The target is a helix-turn-helix protein from Aminobacter sp. MSH1.

Target sequence: MITPEQCRAARALVDLSREELANLSGTAHRTIVDFERAARQPRAATLDALRRALEQAGVIFLADGEQIAGGAGVRMTVGNLPCT

Starting minibinder sequence: MSLQERLDELEREALAILDKAENAGLSAEEVITEAFAFIHIKVRARALERAAPSEEEAEIVREARRRFKRYFRALMRILNEVARREEEEEEEQ

Modelled complex:
């Protein structure tokens, strides 16, 4: 499932506001606001709708370590923080 | 193809999408499809700005991108209107 941070980053990559993403995904604008603030976790179906809209806009979401050809992007480091 | 020719092609595509949304009686789903095509145009225009060989050409592209943002806002207004009409028609049934 996509994270709040991934959603914000994906919107920036394709130059979409939250309101525009809401319109394109059929999701309430407030739901996206609350999700990106990490205030509430939406239902899985809502997260899937957001992801599909962002993928259709041209975003590739990467799993940890996944290598997929694409344009310029950024990714997080993995596995070097202590588990406590 | 020159930067100006590429930019002119993008603007023709963007305006064609907006014209279709305004005049062709599209469903909300069809307007959404056109909006995604428009997003790809905006992304390609951003790439042209970054690839511009001079600041003068970059500014020409930035001006076009500002126009494209206005067109996209108009497209989103059309989507909202069409979607609202479709909801009203469903409620009347």
């Amino acid at each position: 499932m996509i994270t709040p941070e991934q959603c914000r980053a994906a919107r920036a990559l394709v130059d979409l506001s939250r309101e525009e993403l809401a319109n394109l995904s059929g999701t309430a604008h407030r739901t996206i606001v609350d999700f990106e603030r990490a205030a509430r976790q939406p239902r899985a179906a809502t997260l899937d709708a957001l992801r599909r809209a962002l993928e259709q806009a041209g975003v590739i979401f990467l799993a940890d370590g996944e290598q997929i050809a694409g344009g310029a992007g950024v990714r997080m480091t993995v596995g070097n923080l202590p588990c406590t | 193809m020159s930067l100006q020719e590429r930019l002119d092609e993008l603007e023709r595509e963007a305006l064609a999408i907006l014209d279709k949304a305004e005049n062709a009686g599209l469903s909300a789903e069809e307007v959404i499809t056109e909006a995604f095509a428009f997003i790809h145009i905006k992304v390609r225009a951003r790439a042209l700005e970054r690839a511009a060989p001079s600041e003068e050409e970059a500014e020409i592209v930035r001006e076009a991108r500002r126009r494209f943002k206005r067109y996209f806002r108009a497209l989103m207004r059309i989507l909202n209107e069409v979607a609202r009409r479709e909801e009203e028609e469903e409620e009347e049934q």

Every structure and outcome described here is a computational prediction, not a measurement from an assay.

## Candidate 1: Phe36Leu

Phe36Leu, in helix 2 of the binder, is predicted to impair binding. The phenylalanine ring rests against target Leu24, Ala53, Gln56 and Ala57, whereas leucine reaches only Gln56 and Ala57, which suggests that it underfills this largely nonpolar patch. Binder His40 also loses its hydrogen bond to the target Gln56 backbone. New salt bridges from binder Lys42 to target Glu20 and binder Arg65 to target Asp15 do not compensate. The starting design remains the parent, the best design so far, from which the next candidate is made.

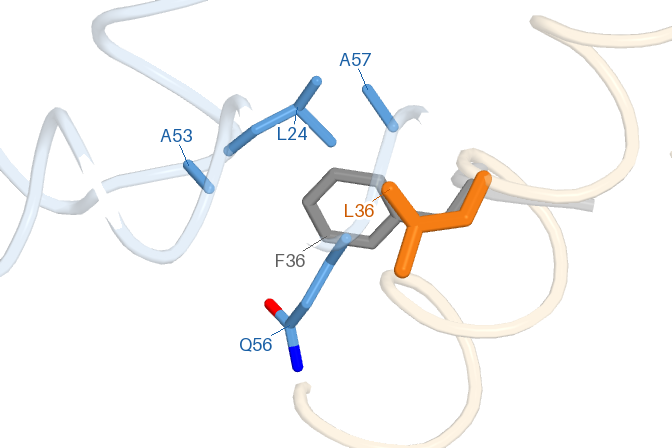
Phe36Leu with the old side chain in gray, the new one in orange, and target Leu24, Ala53, Gln56 and Ala57 in blue. In every panel, a dashed line is a polar contact in that particular model; the text goes by what most predictions agree on, which may be fewer bonds.

## Candidate 2: His40Ala, Arg46Gly, Leu79Phe

With His40Ala and Arg46Gly in helix 2 and Leu79Phe in helix 3, predicted affinity decreases sharply. In the parent, His40 hydrogen-bonds to the target backbone at Gln56 and Ala57, Arg46 does so at Ala12 and Leu13, and Leu79 lies against target Asn23. Alanine and glycine cannot supply such side-chain bonds. However, the candidate cannot be placed reliably on the target, so its contacts are unknown.

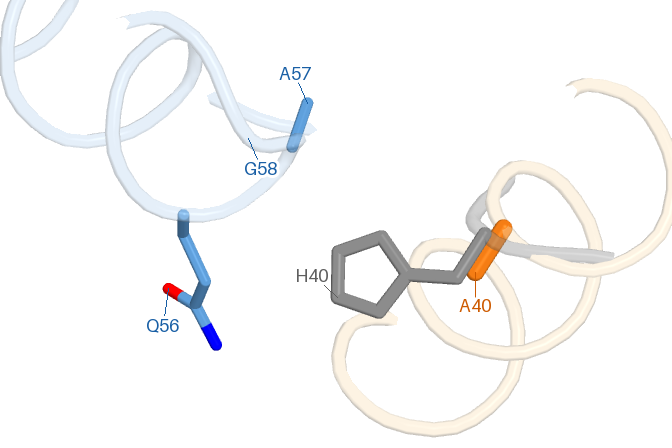
His40Ala beside target Gln56, Ala57 and Gly58, with the candidate laid onto the parent's pose.

## Candidate 3: Ile32Asn, Arg46Leu, Phe72Tyr

Ile32Asn and Arg46Leu in helix 2, combined with Phe72Tyr in helix 3, are expected to hurt considerably. Binder position 32 only grazes the target with either residue. Leu46 gives up the arginine's hydrogen bonds to the target backbone, while Tyr72 keeps the ring's contacts with target Leu16 and Glu20. Binder Arg65 and Lys69 gain salt bridges to target Asp15, but helix 3 loses some packing elsewhere. The three effects cannot be separated here.

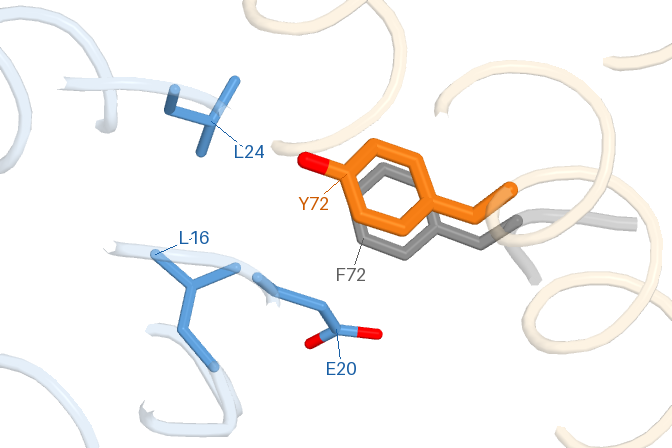
Phe72Tyr with target Leu16, Glu20 and Leu24.

## Candidate 4: Phe36Leu, Lys69His, Leu79Phe

Together, Phe36Leu, Lys69His and Leu79Phe are predicted to impair binding severely. Binder Leu36 again falls short of target Leu24 and Ala53. On helix 3, His69 gains a hydrogen bond to target Asp15, and Phe79 meets target Asn23 as leucine does. Phe36Leu probably contributes, since it is unfavorable alone, but the contacts do not clearly explain the larger loss.

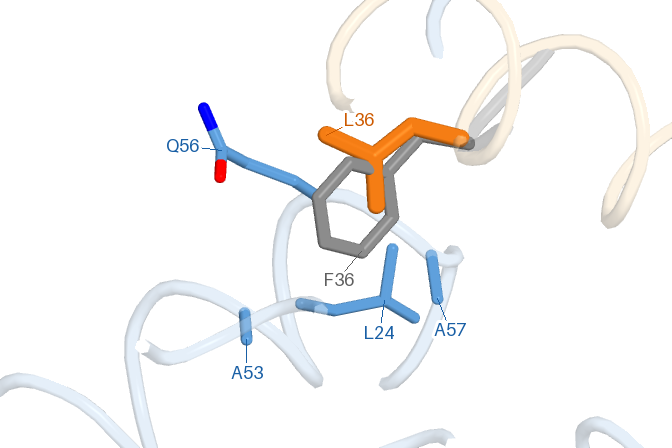
Phe36Leu near target Leu24, Ala53, Gln56 and Ala57, with the parent laid onto the candidate's pose.

## Candidate 5: Phe36Leu, Arg46Glu, Leu79Arg

The combination of Phe36Leu, Arg46Glu and Leu79Arg greatly decreases predicted affinity. Each position gives up contact: Leu36 loses target Leu24 and Ala53, Glu46 only skims target Leu13, and Arg79 makes little contact with target Asn23. Unlike arginine, a charged glutamate cannot donate hydrogen bonds to backbone carbonyls. The result may reflect these losses adding up.

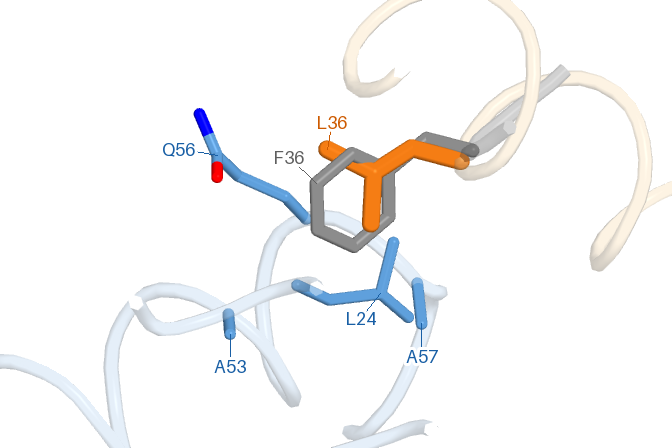
Phe36Leu against target Leu24, Ala53, Gln56 and Ala57.

## Candidate 6: Glu59Arg

Glu59Arg, in helix 3, leaves predicted affinity essentially unchanged. Neither side chain makes a persistent contact with the target, which probably explains why even a charge reversal is tolerated. The substitution is not carried forward.

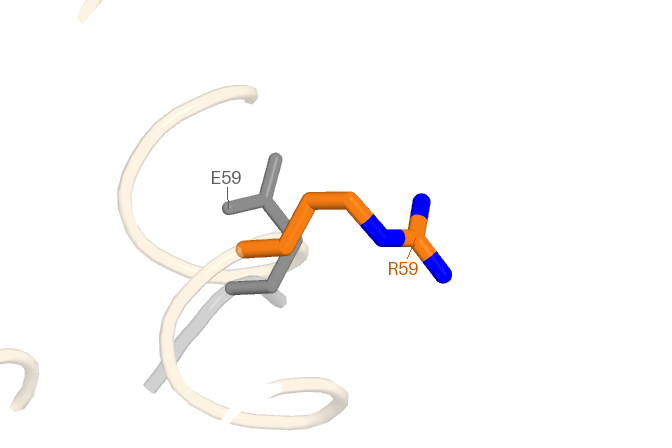
Glu59Arg, with no target residue near enough to be drawn.

## Candidate 7: Asn80Asp

Asn80Asp, also in helix 3, is expected neither to help nor to hurt. The asparagine only brushes target Asn23, and the similarly sized but negative aspartate has no lasting contact, so there appears to be little to lose. The starting design is still the parent.

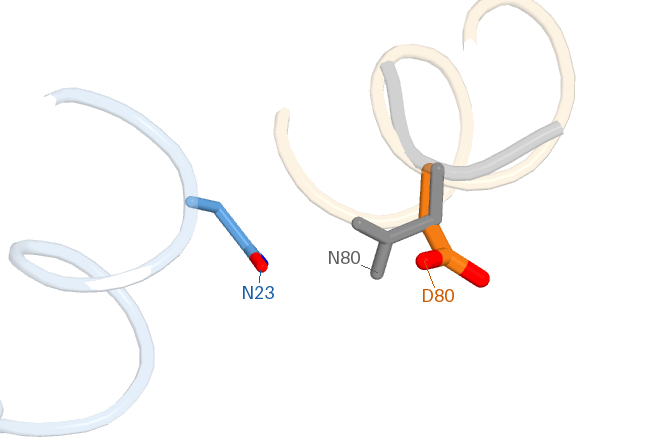
Asn80Asp beside target Asn23.

## Candidate 8: Arg65His, Lys69Val, Phe72Tyr

When Arg65His, Lys69Val and Phe72Tyr are made together in helix 3, predicted affinity decreases steeply. The parent's Arg65 and Lys69 sit at the edge of target Asp15, and its Phe72 lies against target Leu16 and Glu20. The substitutions remove positive charge near an acidic residue and add a hydroxyl to an interface ring. No dependable arrangement of the complex emerges, so the cause remains uncertain.

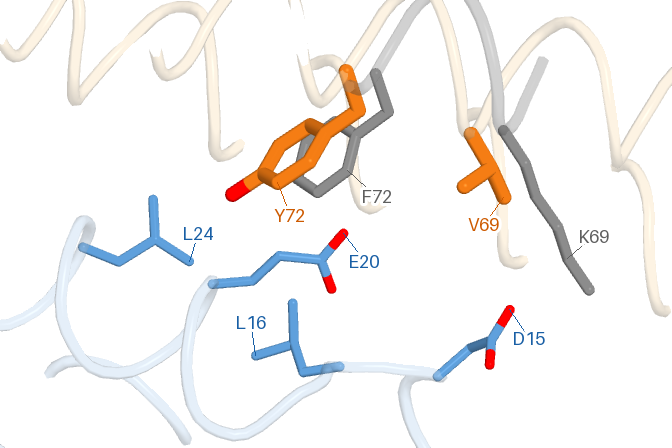
Phe72Tyr and Lys69Val with target Asp15, Leu16, Glu20 and Leu24.

## Candidate 9: Val43Asn

Val43Asn, in helix 2, is predicted to improve binding. Valine makes a nonpolar contact with target Val14, whereas asparagine hydrogen-bonds to the backbone of target Ala57. That residue ends a helix, where backbone carbonyls often lack partners, so a small amide plausibly suits the site. Binder Lys69 also gains a salt bridge to target Asp15, and binder Met76 gains contact with target Asn23. This candidate becomes the parent.

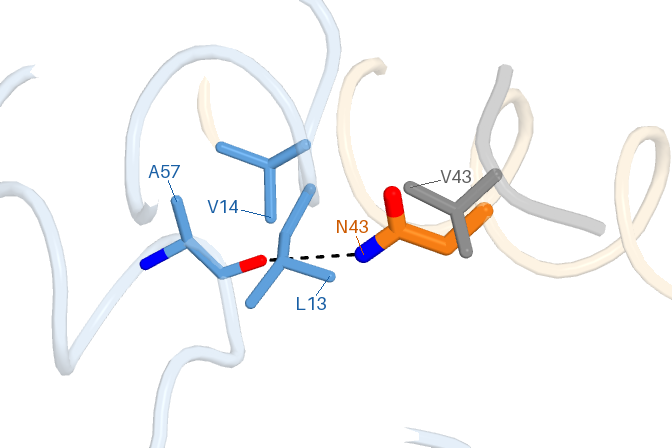
Val43Asn with target Leu13, Val14 and Ala57.

## Candidate 10: Phe72Trp

Phe72Trp produces no appreciable change in predicted affinity. Tryptophan preserves the packing against target Leu16 and Glu20 and adds a hydrogen bond to Glu20. Meanwhile, binder Lys42 and Lys69 lose their bonds to target Asp15, and binder Met76 leaves target Asn23. The site seems to accept a larger aromatic ring, with gains and losses perhaps cancelling. The parent keeps Phe72.

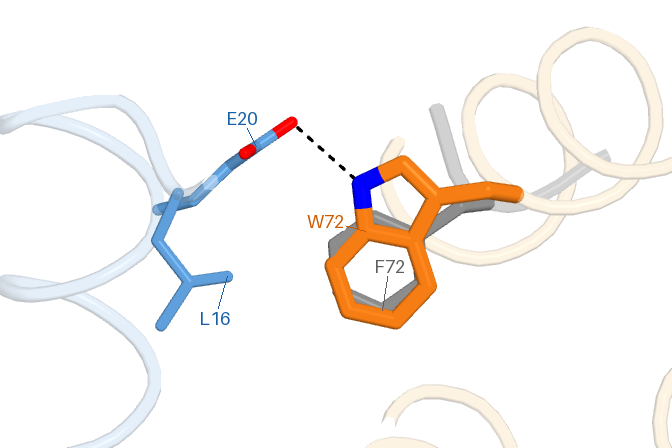
Phe72Trp against target Leu16 and Glu20.

## Candidate 11: Phe36Trp

Phe36Trp is expected to hurt substantially. Tryptophan touches the same target residues as phenylalanine (Leu24, Ala53, Gln56 and Ala57), but binder Met76 loses its packing against target Asn23 and Leu24. One inference is that the bulkier ring disturbs the neighboring fit. Since the smaller leucine is also unfavorable, binder position 36 appears to need a particular size and shape.

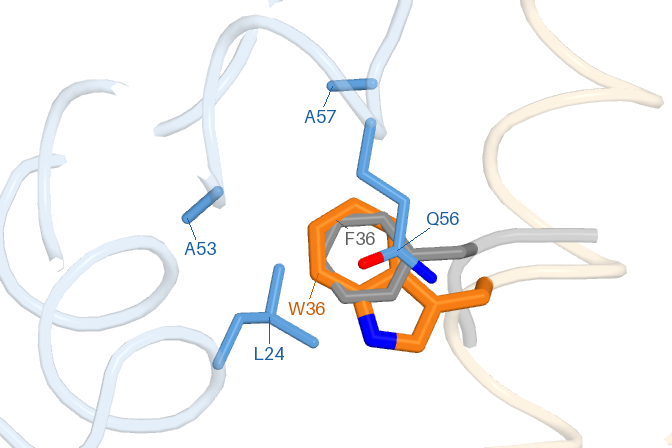
Phe36Trp among target Leu24, Ala53, Gln56 and Ala57.

## Candidate 12: Arg46Gln

With Arg46Gln, predicted affinity stays about level. Arginine hydrogen-bonds to the backbone of target Leu13, which the shorter glutamine scarcely reaches, and binder Met76 again loses target Asn23. These contacts seem dispensable in this parent, a reason not to blame position 46 alone for the earlier combined losses. Arg46 is retained.

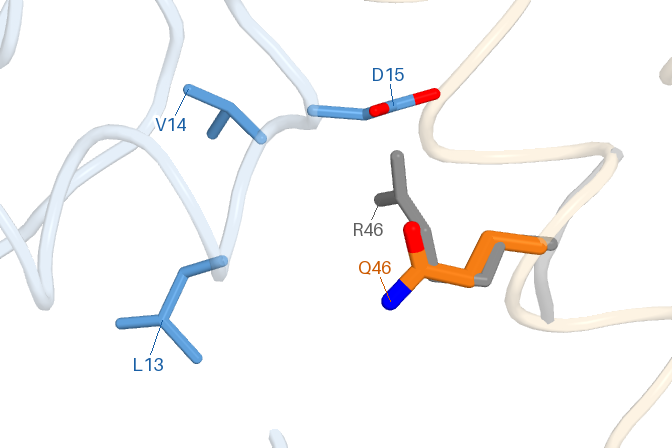
Arg46Gln near target Leu13, Val14 and Asp15.

## Candidate 13: Lys42Arg, Asn80Thr, Ala83Lys

With Lys42Arg in helix 2 and Asn80Thr and Ala83Lys in helix 3, predicted affinity increases. Arg42 keeps the lysine's hydrogen bond to the backbone of target Asp15 and adds a salt bridge to its side chain, a dual role suited to arginine's broad, charged tip. Thr80 hydrogen-bonds to target Asn23, as Asn80 does in this parent. Lys83 bonds to both the backbone and side chain of target Asn23, where the short alanine has no stable contact.

The added polar interactions plausibly account for the gain, although no single substitution can be credited. All three join Val43Asn in the new parent.

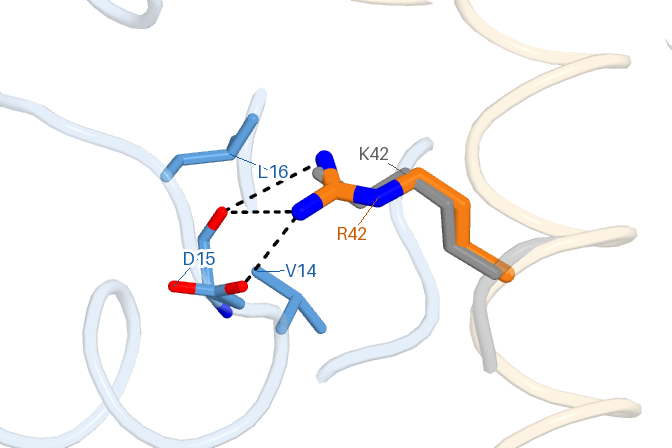
Lys42Arg with target Val14, Asp15 and Leu16.

## Candidate 14: Ile39His

Ile39His, in helix 2, is predicted to impair binding markedly. Isoleucine sits against target Leu16 and Ala57. Histidine keeps both contacts, adds target Val14 and hydrogen-bonds to its backbone, while binder Lys83 loses its bond to the target Asn23 side chain. The likely problem is the cost of placing a polar ring among nonpolar side chains, which the extra contacts may not repay.

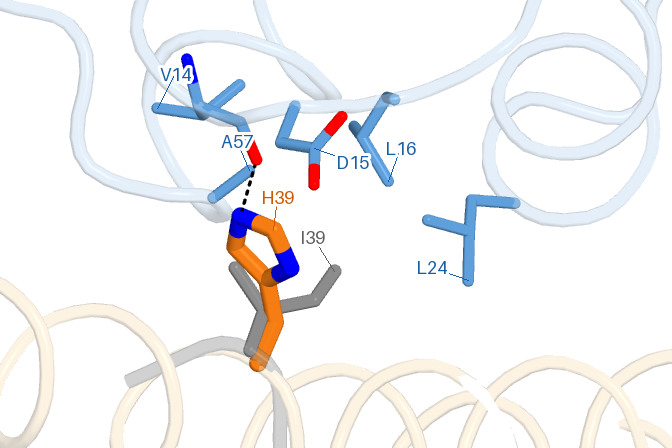
Ile39His among target Val14, Asp15, Leu16, Leu24 and Ala57.

## Candidate 15: Lys69Glu

Lys69Glu is expected to make little difference. It replaces a salt bridge to target Asp15 with two negative charges close together, and binder Thr80 and Lys83 lose their hydrogen bonds to the target Asn23 side chain. These changes look unfavorable and do not explain the neutral result, which suggests that the lost interactions carry little weight. The parent keeps Lys69.

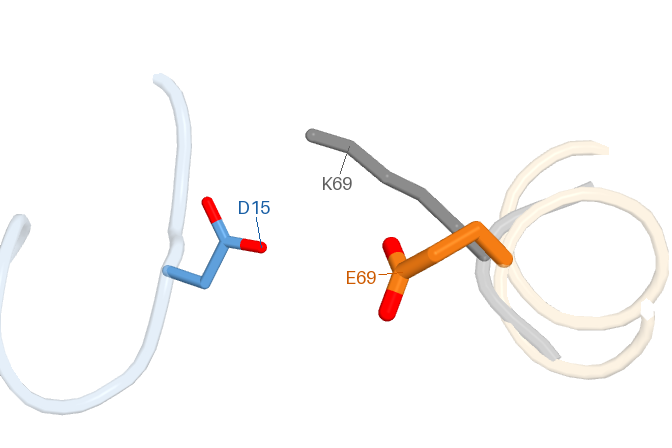
Lys69Glu beside target Asp15.

## Candidate 16: Phe72Tyr

Phe72Tyr on its own causes a large decrease in predicted affinity. The ring still lies against target Leu16 and Glu20, but binder Met76 loses target Leu24, and binder Thr80 and Lys83 lose their bonds to the target Asn23 side chain. Bulk alone is an unlikely cause, because an earlier parent tolerates tryptophan. More probably, the hydroxyl at the ring's tip is poorly accommodated, which may also contribute in candidates 3 and 8.

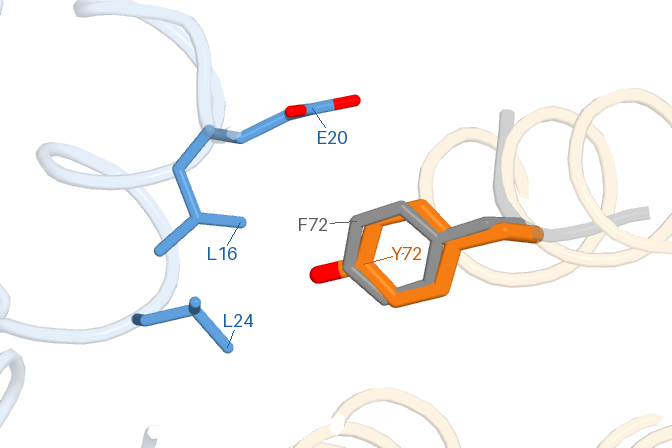
Phe72Tyr near target Leu16, Glu20 and Leu24.

## Candidate 17: Phe36Val, Asn43Trp, Met76Arg

Phe36Val, Asn43Trp and Met76Arg are jointly expected to hurt a great deal. The candidate's position on the target is too uncertain to interpret, leaving only the parent's contacts as a guide. Valine is much smaller than the ring it replaces, tryptophan removes the amide that bonds to target Ala57, and arginine puts a charge where methionine packs against target Glu20 and Leu24. Any of these could contribute.

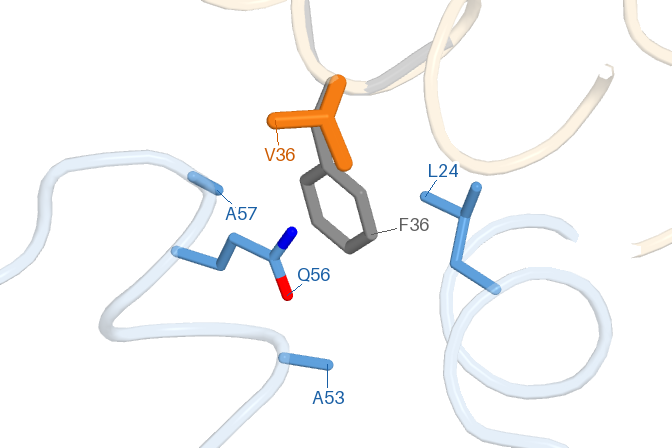
Phe36Val near target Leu24, Ala53, Gln56 and Ala57, with the candidate laid onto the parent's pose.

## Candidate 18: Phe36Leu, Arg46Tyr, Phe72Asp

Combining Phe36Leu, Arg46Tyr and Phe72Asp is predicted to impair binding strongly. Leu36 loses target Ala53, and Tyr46 rests on target Asp15 in place of Leu13 and Val14. Asp72 gives up the aromatic packing and brings a negative charge close to target Glu20. Neighboring contacts rearrange as well: binder Ile39 and Asn43 lose their interactions with target Ala57, and binder Arg42 moves its salt bridge from target Asp15 to Glu20. Lost packing and charge repulsion are both plausible causes.

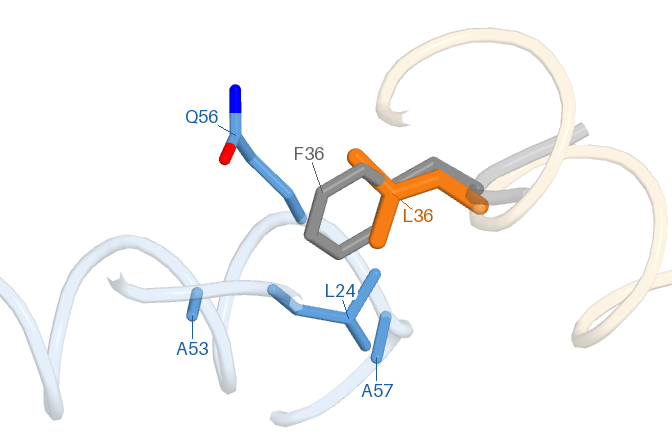
Phe36Leu with target Leu24, Ala53, Gln56 and Ala57.

## Candidate 19: Phe72Asn

Phe72Asn decreases predicted affinity. Asparagine hydrogen-bonds to target Glu20 but lacks the ring's packing against that residue and target Leu16. Binder Arg42 gains a salt bridge to target Glu20, while helix 3 loses contacts with target Leu24 and the Asn23 side chain. New polar bonds apparently do not replace a broad nonpolar surface here, and the parent is kept.

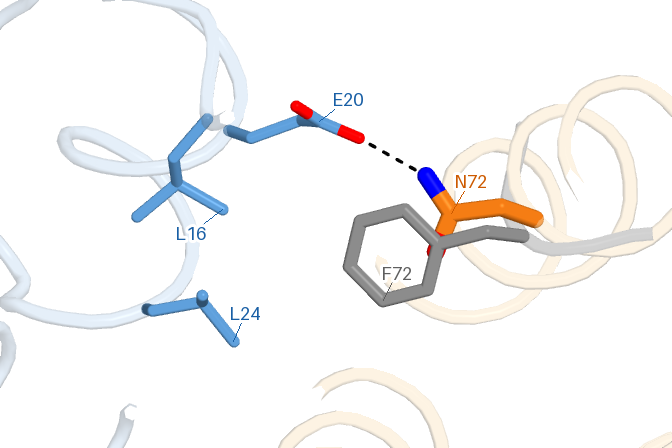
Phe72Asn beside target Leu16, Glu20 and Leu24.

## Final design

The best design overall is candidate 13, which carries Lys42Arg, Val43Asn, Asn80Thr and Ala83Lys. Its predicted affinity is far higher than that of the starting design, and its interface is modelled with confidence.

Final sequence: MSLQERLDELEREALAILDKAENAGLSAEEVITEAFAFIHIRNRARALERAAPSEEEAEIVREARRRFKRYFRALMRILTEVKRREEEEEEEQ

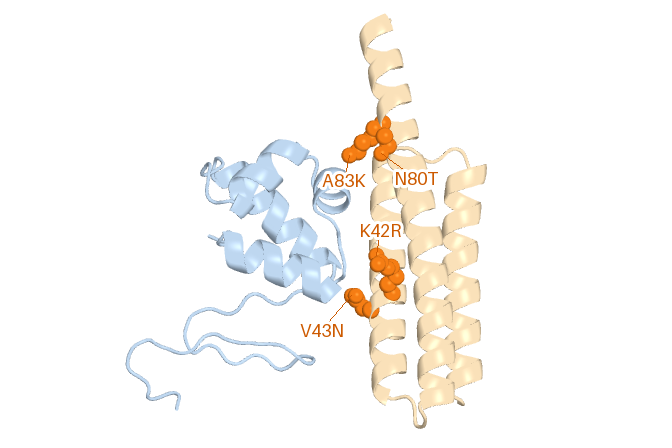
The whole final complex, with the target in pale blue, the binder in pale orange and the side chains that differ from the start as orange spheres.

## What the target wants from a binder

The predictions favor a nonpolar center built on binder positions 36, 39 and 72. Phenylalanine is the best of the residues tried at 36, where it covers target Leu24, Ala53, Gln56 and Ala57. Isoleucine suits 39, against target Leu16 and Ala57, and phenylalanine or tryptophan suits 72, against target Leu16 and Glu20. Binder Met76 and Leu79 extend the packing and His40 bonds to the target Gln56 backbone, though none of these three is tested alone.

Around this center, the predictions favor hydrogen-bond donors. The clearest case is binder Asn43, which reaches the target Ala57 backbone. Binder Arg42 at target Asp15, and binder Thr80 and Lys83 at target Asn23, are supported only as a group. Binder positions 46, 59 and 69 tolerate the single substitutions tried.

The predictions argue against shrinking or enlarging Phe36, placing histidine at 39, and using tyrosine or a small polar residue at 72. At these central positions, an added hydrogen bond is not expected to make up for a poorer nonpolar fit.